# Antibody variants against a bacterial DUF4258 domain-containing protein

Target sequence (residues named without a prefix): MTTQFTGMKIFSTTLARDREAMGDNITRWIHDNQQLEIVDKIVTQSSDKEFHCLTITLFYRERPRP

Starting antibody Fv (heavy chain H: and light chain L:, each numbered sequentially): VH: EVQLVESGGGLVQPGGSLRLSCAASGFSISYYVMNWVRQAPGKGLEWVSWITSRGSESYYADSVKGRFTISRDNAKNSLSLQMNSLRDEDTAVYYCARLVLFFAAPGFDVWGQGTTVTVSS VL: DIQMTQSPSSVSASVGDRVTITCRASQGNSLLLAWYQQKPGKAPKFLIYAASNLASGVPSRFSGSGSGTDFTLTISSLQPEDFATYYCLQAGNYSDTFGGGTKVEIK

Backbone model:
Amino acid sequence: MTTQFTGMKIFSTTLARDREAMGDNITRWIHDNQQLEIVDKIVTQSSDKEFHCLTITLFYRERPRP
Amino acid sequence: EVQLVESGGGLVQPGGSLRLSCAASGFSISYYVMNWVRQAPGKGLEWVSWITSRGSESYYADSVKGRFTISRDNAKNSLSLQMNSLRDEDTAVYYCARLVLFFAAPGFDVWGQGTTVTVSS
Amino acid sequence: DIQMTQSPSSVSASVGDRVTITCRASQGNSLLLAWYQQKPGKAPKFLIYAASNLASGVPSRFSGSGSGTDFTLTISSLQPEDFATYYCLQAGNYSDTFGGGTKVEIK
Repeated sequence: MTTQFTGMKIFSTTLARDREAMGDNITRWIHDNQQLEIVDKIVTQSSDKEFHCLTITLFYRERPRP
Repeated sequence: EVQLVESGGGLVQPGGSLRLSCAASGFSISYYVMNWVRQAPGKGLEWVSWITSRGSESYYADSVKGRFTISRDNAKNSLSLQMNSLRDEDTAVYYCARLVLFFAAPGFDVWGQGTTVTVSS
Repeated sequence: DIQMTQSPSSVSASVGDRVTITCRASQGNSLLLAWYQQKPGKAPKFLIYAASNLASGVPSRFSGSGSGTDFTLTISSLQPEDFATYYCLQAGNYSDTFGGGTKVEIK
């Protein structure tokens, strides 16, 4: 394990119609949580015959106090 | 407080046109897929249309395709439904609804009070 | 389009009764199945997401279950405020489909 983190935030959607909003919501979450440092991400997709579930996991830790 | 308020309903003759509006307050619609859902008198709910958060895509129930156009103005925090070539079966209360995700699961968590459209000769 | 068959269309019940409502989807995904409550003259209220998860503020007497294409909503002990019409909704890739509704009324 090369990166330490203290928390994660998961964003996920099953429907393509929601992916545009998911991207904007990820950006808003990062902007609203600038005290956190994003140290890694994982993008996964699971699929069946009709649906694709897209998941983006952000791993974070507290930024050092100045 | 998170709120949706529809307006623009009324009485119209078959073949006529009407434009519905939905004003949002307490949140920005720019982060959400937005929807129209209707309910004919004494009948169940029928999904009508959705539009993606930036308006890049929209989709319609077969019953309204080619006649209705969903649109959004994120700067004004509003959603619209242009209804053309109206028919008797379009008579309904029209609701706008916000789609949210709980993990990956969608739900309509905020609804307006509805606006009534009556198509009658 | 996904077809939803909801049953029964109505049920007469007394306060304290257990009520079960079913939906069958032509193509189902429990993650995309939700339940709504609607009282006369009011907008629908969100009850359940992903077939079995209660929305915020929904009393624990409500529960949902099911997988694949068959889903149920159960009210374990009916209260006066629960007399309403209930709808399932299945989201699809393009269109969304409500069940026909189940009216729960006073016996």

Nothing here is measured: all structures and effects on binding are a model's predictions.

## H:S56I

Q: Consider H:S56I in CDR-H2. Does it raise, lower or preserve binding?

A: It lowers predicted binding sharply. The serine hydrogen-bonds to the target's helical E20. Isoleucine cannot, and probably crowds the carboxylate, though the mutant has no reliable pose to inspect. The starting design remains the baseline.

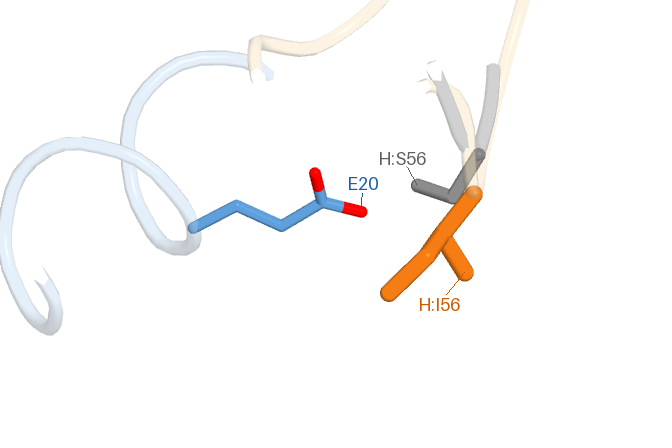
H:S56I near target E20, with the old side chain gray, the new one orange and the target blue. Throughout, dashed lines are the polar contacts of just the one model drawn; the description keeps to bonds found in a majority of the models.

## L:D96F

Q: Would L:D96F in CDR-L3 hurt how the antibody sticks?

A: Yes, it is predicted to hurt badly, and is dropped. The aspartate forms a salt bridge with target R17. With phenylalanine the model finds no convincing complex, plausibly because a bulky, neutral ring replaces that charged partner.

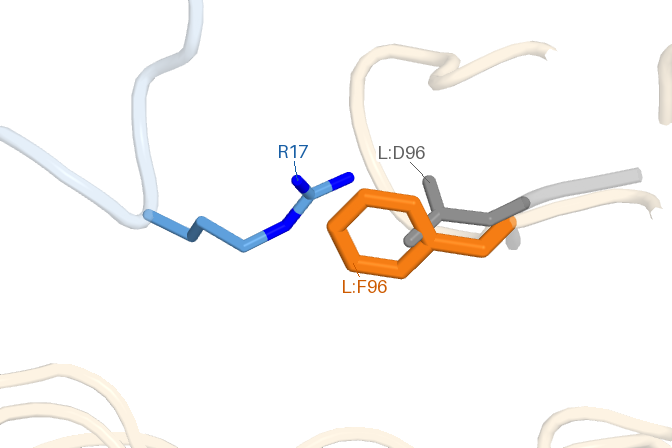
L:D96F beside target R17.

## H:R54S

Q: What does H:R54S in CDR-H2 do to binding?

A: It greatly impairs modelled binding. The arginine lies against target E20, hydrogen-bonds to it through the backbone, and forms a salt bridge with D24. The mutant's placement is uncertain, but serine is uncharged and likely too short to span both. The arginine stays.

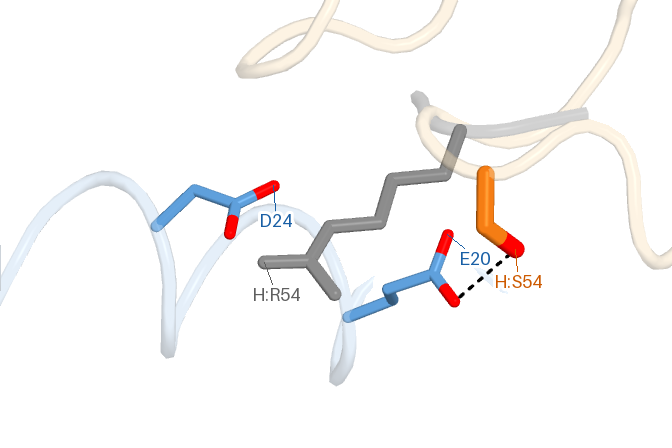
H:R54S with target E20 and D24.

## H:L101Y

Q: Does H:L101Y in CDR-H3 damage binding?

A: It does; predicted binding suffers heavily, so the baseline holds. Leucine rests on target T13 and D18. Tyrosine yields no trustworthy pose, perhaps because its ring is too large for the space.

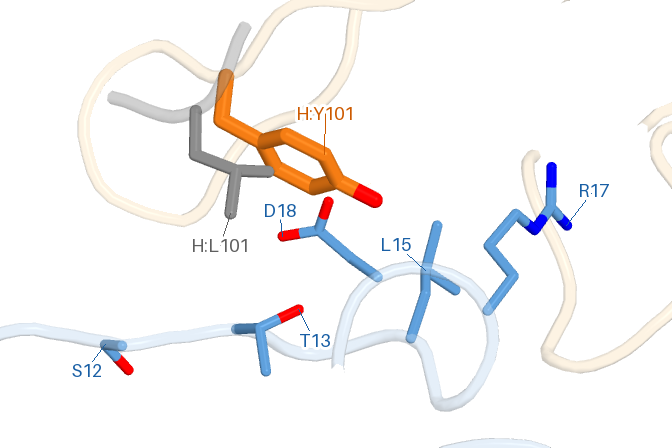
H:L101Y among target S12, T13, L15, R17 and D18.

## H:A104N

Q: Does H:A104N in CDR-H3 leave binding unchanged?

A: No, computed binding goes up. Alanine sits against the target's strand residues S12 and T13. Asparagine keeps both contacts and adds a hydrogen bond to S12, which seems to outweigh H:L101 losing touch with T13. This mutant becomes the baseline.

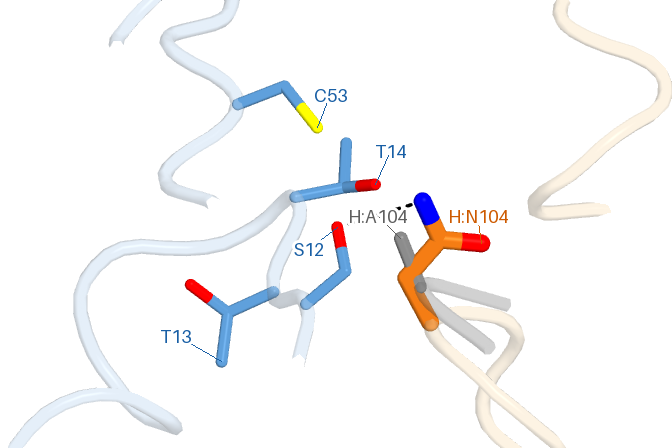
H:A104N with target S12, T13, T14 and C53.

## L:G92P

Q: Does L:G92P in CDR-L3 help or hurt?

A: It hurts severely in the prediction, and is discarded. The glycine backbone hydrogen-bonds to target R17. The mutant cannot be placed with confidence; proline's rigid ring may forbid the loop shape that glycine allows.

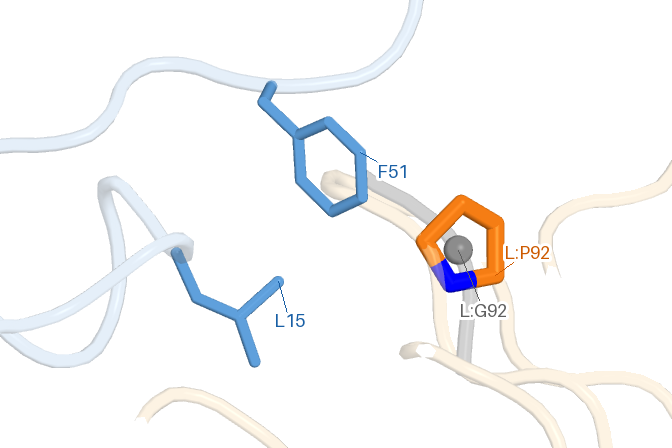
L:G92P near target L15 and F51.

## H:W50R and L:N93Y

Q: Consider H:W50R in CDR-H2 with L:N93Y in CDR-L3. Do they raise, lower or preserve binding?

A: They lower predicted binding steeply. The tryptophan lies against target R17 and the asparagine against F51, while the mutant has no dependable pose. Arginine could repel R17 and tyrosine could crowd the F51 loop, but their effects cannot be separated. Neither is kept.

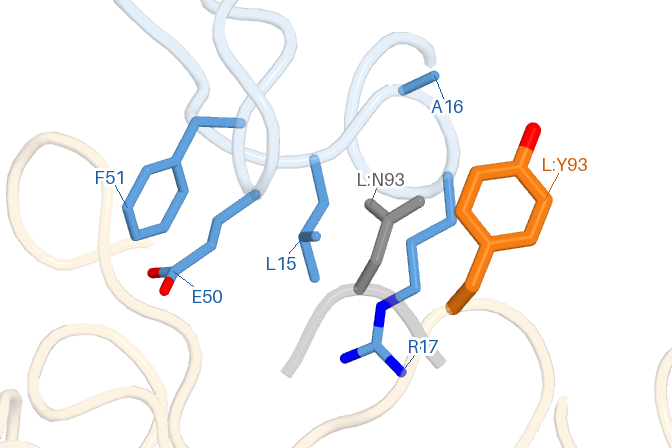
L:N93Y with target L15, A16, R17, E50 and F51.

## H:S30Y

Q: Would H:S30Y in CDR-H1 weaken the antibody's hold?

A: No, the model expects no real effect. Serine only grazes target D24, whereas tyrosine leans on it and forms a hydrogen bond. The added contacts bring no clear gain, and the serine stays.

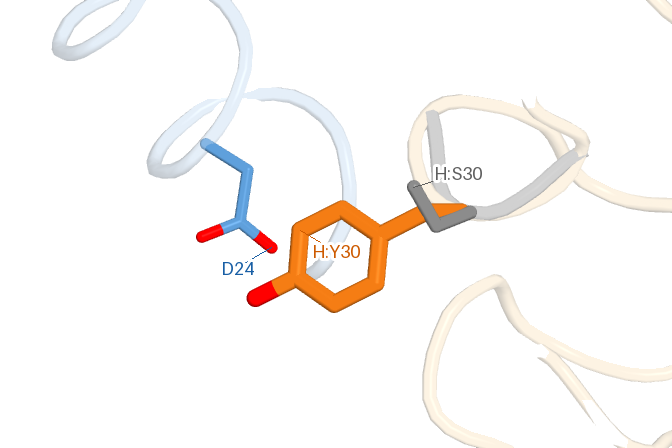
H:S30Y beside target D24.

## H:L99E

Q: How does H:L99E in CDR-H3 affect binding?

A: It enhances predicted binding. Leucine scarcely reaches target R17 and D18. Glutamate forms a salt bridge with R17, apparently worth more than the cost of nearing the negative D18. Elsewhere, H:V33 gains contact with D18 and H:L101 regains T13. The swap joins H:A104N in the baseline.

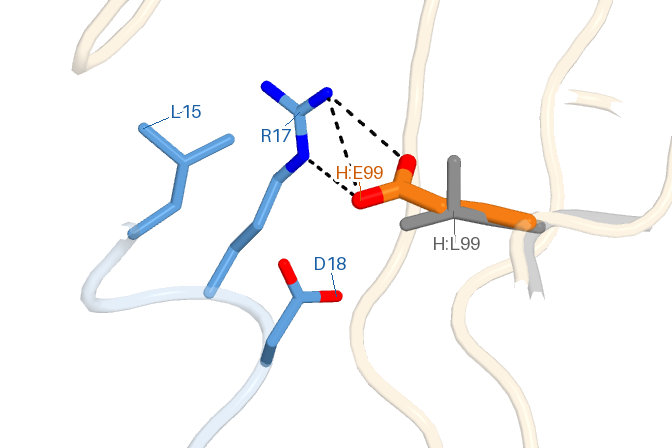
H:L99E with target L15, R17 and D18.

## L:L31F

Q: Does L:L31F in CDR-L1 damage binding?

A: It doesn't; modelled binding is about the same. Both side chains rest on the target's loop residue T14, and the ring finds no new partner. The baseline keeps leucine.

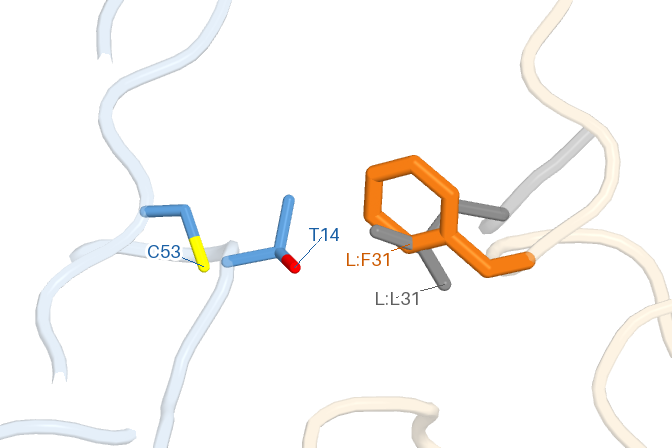
L:L31F near target T14 and C53.

## H:L101I

Q: Does H:L101I in CDR-H3 leave binding unchanged?

A: Yes, it is predicted to be roughly unchanged. Isoleucine keeps target D18 but loses T13. H:N104 gains contact with C53 and H:P106 with L15, while H:F103 leaves I10 and S12. These shifts may cancel out, and the swap is not adopted.

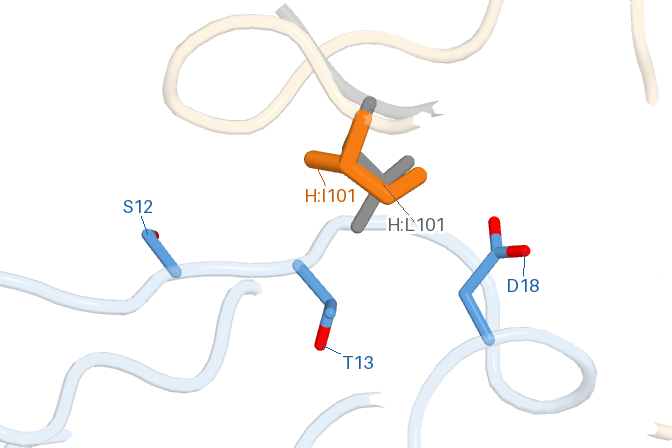
H:L101I with target S12, T13 and D18.

## H:L101V and L:A91F

Q: Do H:L101V in CDR-H3 and L:A91F in CDR-L3 together help or hurt?

A: They help, the model predicts. Valine keeps leucine's contacts with target T13 and D18. Where alanine only brushes L15 and R17, phenylalanine settles against L15, a plausible hydrophobic gain.

H:N104 adds a backbone-to-backbone hydrogen bond with T14 and contact with C53, and H:P106 meets L15. Meanwhile H:F103 loses I10 and S12, and L:N29 loses F51. Neither swap can be credited alone, and both enter the baseline.

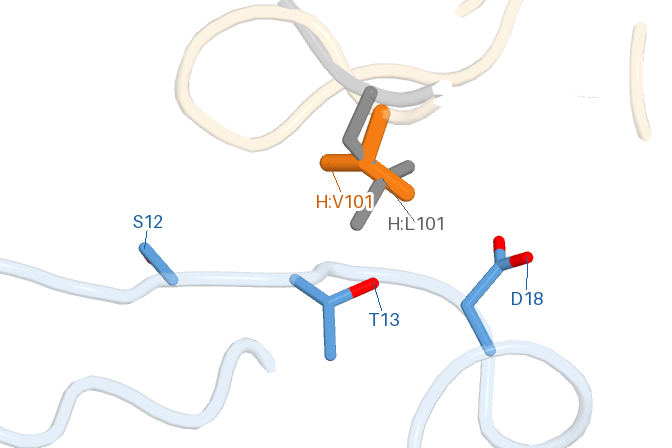
H:L101V with target S12, T13 and D18.

## L:Y94D

Q: Consider L:Y94D in CDR-L3. Does it raise, lower or preserve binding?

A: It roughly preserves predicted binding. Tyrosine and aspartate both merely skim target R17, so the new charge seems poorly placed for a salt bridge. The tyrosine stays.

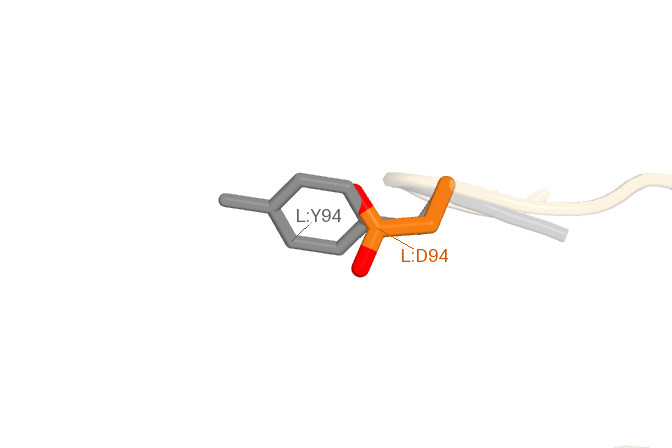
L:Y94D, with no target residue close enough to draw.

## L:L32F

Q: Would L:L32F in CDR-L1 hurt how the antibody sticks?

A: Yes, it is predicted to hurt. Both residues contact target T14, L15 and F51, but the ring may push its neighbours out of place. Although L:L31 gains contact with T14, H:N104 loses its backbone-to-backbone bond to T14, H:V101 loses T13, and L:S30 loses F51. Leucine is retained.

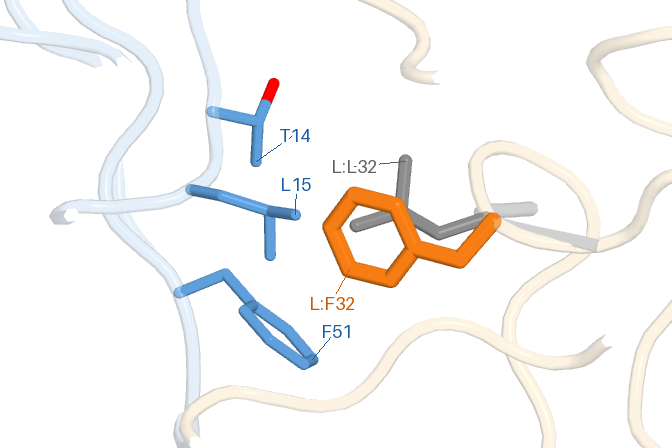
L:L32F among target T14, L15 and F51.

## H:Y31R

Q: What does H:Y31R in CDR-H1 do to binding?

A: It impairs computed binding. Tyrosine lies along the target helix across D24, N25 and R28. Arginine keeps only R28 and puts two positive charges close together, so lost packing and repulsion probably both contribute. The baseline stands.

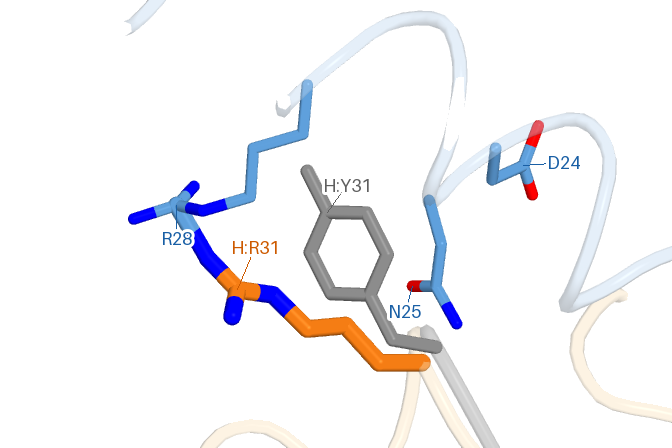
H:Y31R with target D24, N25 and R28.

## H:E99D and L:F91Y

Q: Do H:E99D in CDR-H3 and L:F91Y in CDR-L3 damage binding?

A: They do; predicted binding suffers. The shorter aspartate loses the salt bridge to target R17 yet stays near the negative D18. Tyrosine, like phenylalanine, rests on L15.

L:G92 and L:Y94 gain backbone hydrogen bonds to R17, but H:V101 loses T13, and H:N104 loses C53 and its backbone-to-backbone bond with T14. The missing salt bridge is a likely cause, though neither swap is tested alone. Both are dropped.

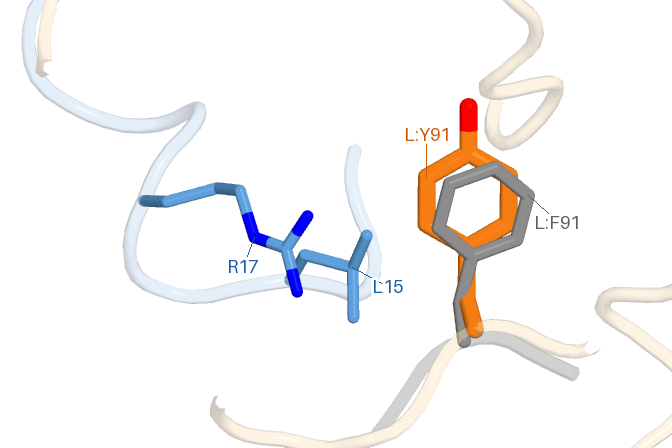
L:F91Y near target L15 and R17.

## H:L99E, H:L101V, H:A104N and L:A91F together

The best design carries these four swaps. Its predicted binding is far better than the start's, and the model has moderate confidence in its interface.

Final sequence: VH: EVQLVESGGGLVQPGGSLRLSCAASGFSISYYVMNWVRQAPGKGLEWVSWITSRGSESYYADSVKGRFTISRDNAKNSLSLQMNSLRDEDTAVYYCAREVVFFNAPGFDVWGQGTTVTVSS VL: DIQMTQSPSSVSASVGDRVTITCRASQGNSLLLAWYQQKPGKAPKFLIYAASNLASGVPSRFSGSGSGTDFTLTISSLQPEDFATYYCLQFGNYSDTFGGGTKVEIK

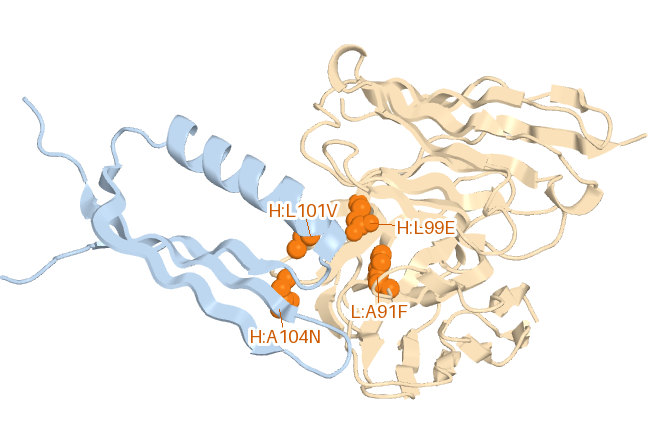
The final complex, with the target pale blue, the antibody pale orange and side chains that differ from the start as orange spheres.

## What this target wants

The predictions favor surrounding target R17 with acids that reach it, L:D96 and H:E99, alongside packing from H:W50. Further along the helix, they favor a small hydrogen-bonding side chain at H:56 for E20, arginine at H:54 for D24, and tyrosine at H:31 across D24, N25 and R28.

Against the target's strands and loops, they favor asparagine at H:104, a compact aliphatic residue at H:101, and leucine at L:32. Phenylalanine at L:91 appears to suit L15, at least when paired with H:V101.

They argue against aromatic bulk at H:101 or L:32, proline at L:92, a positive charge beside R28, and removing the polar partners of R17, E20 or D24. Swaps at H:30, L:31 and L:94 offer little predicted gain.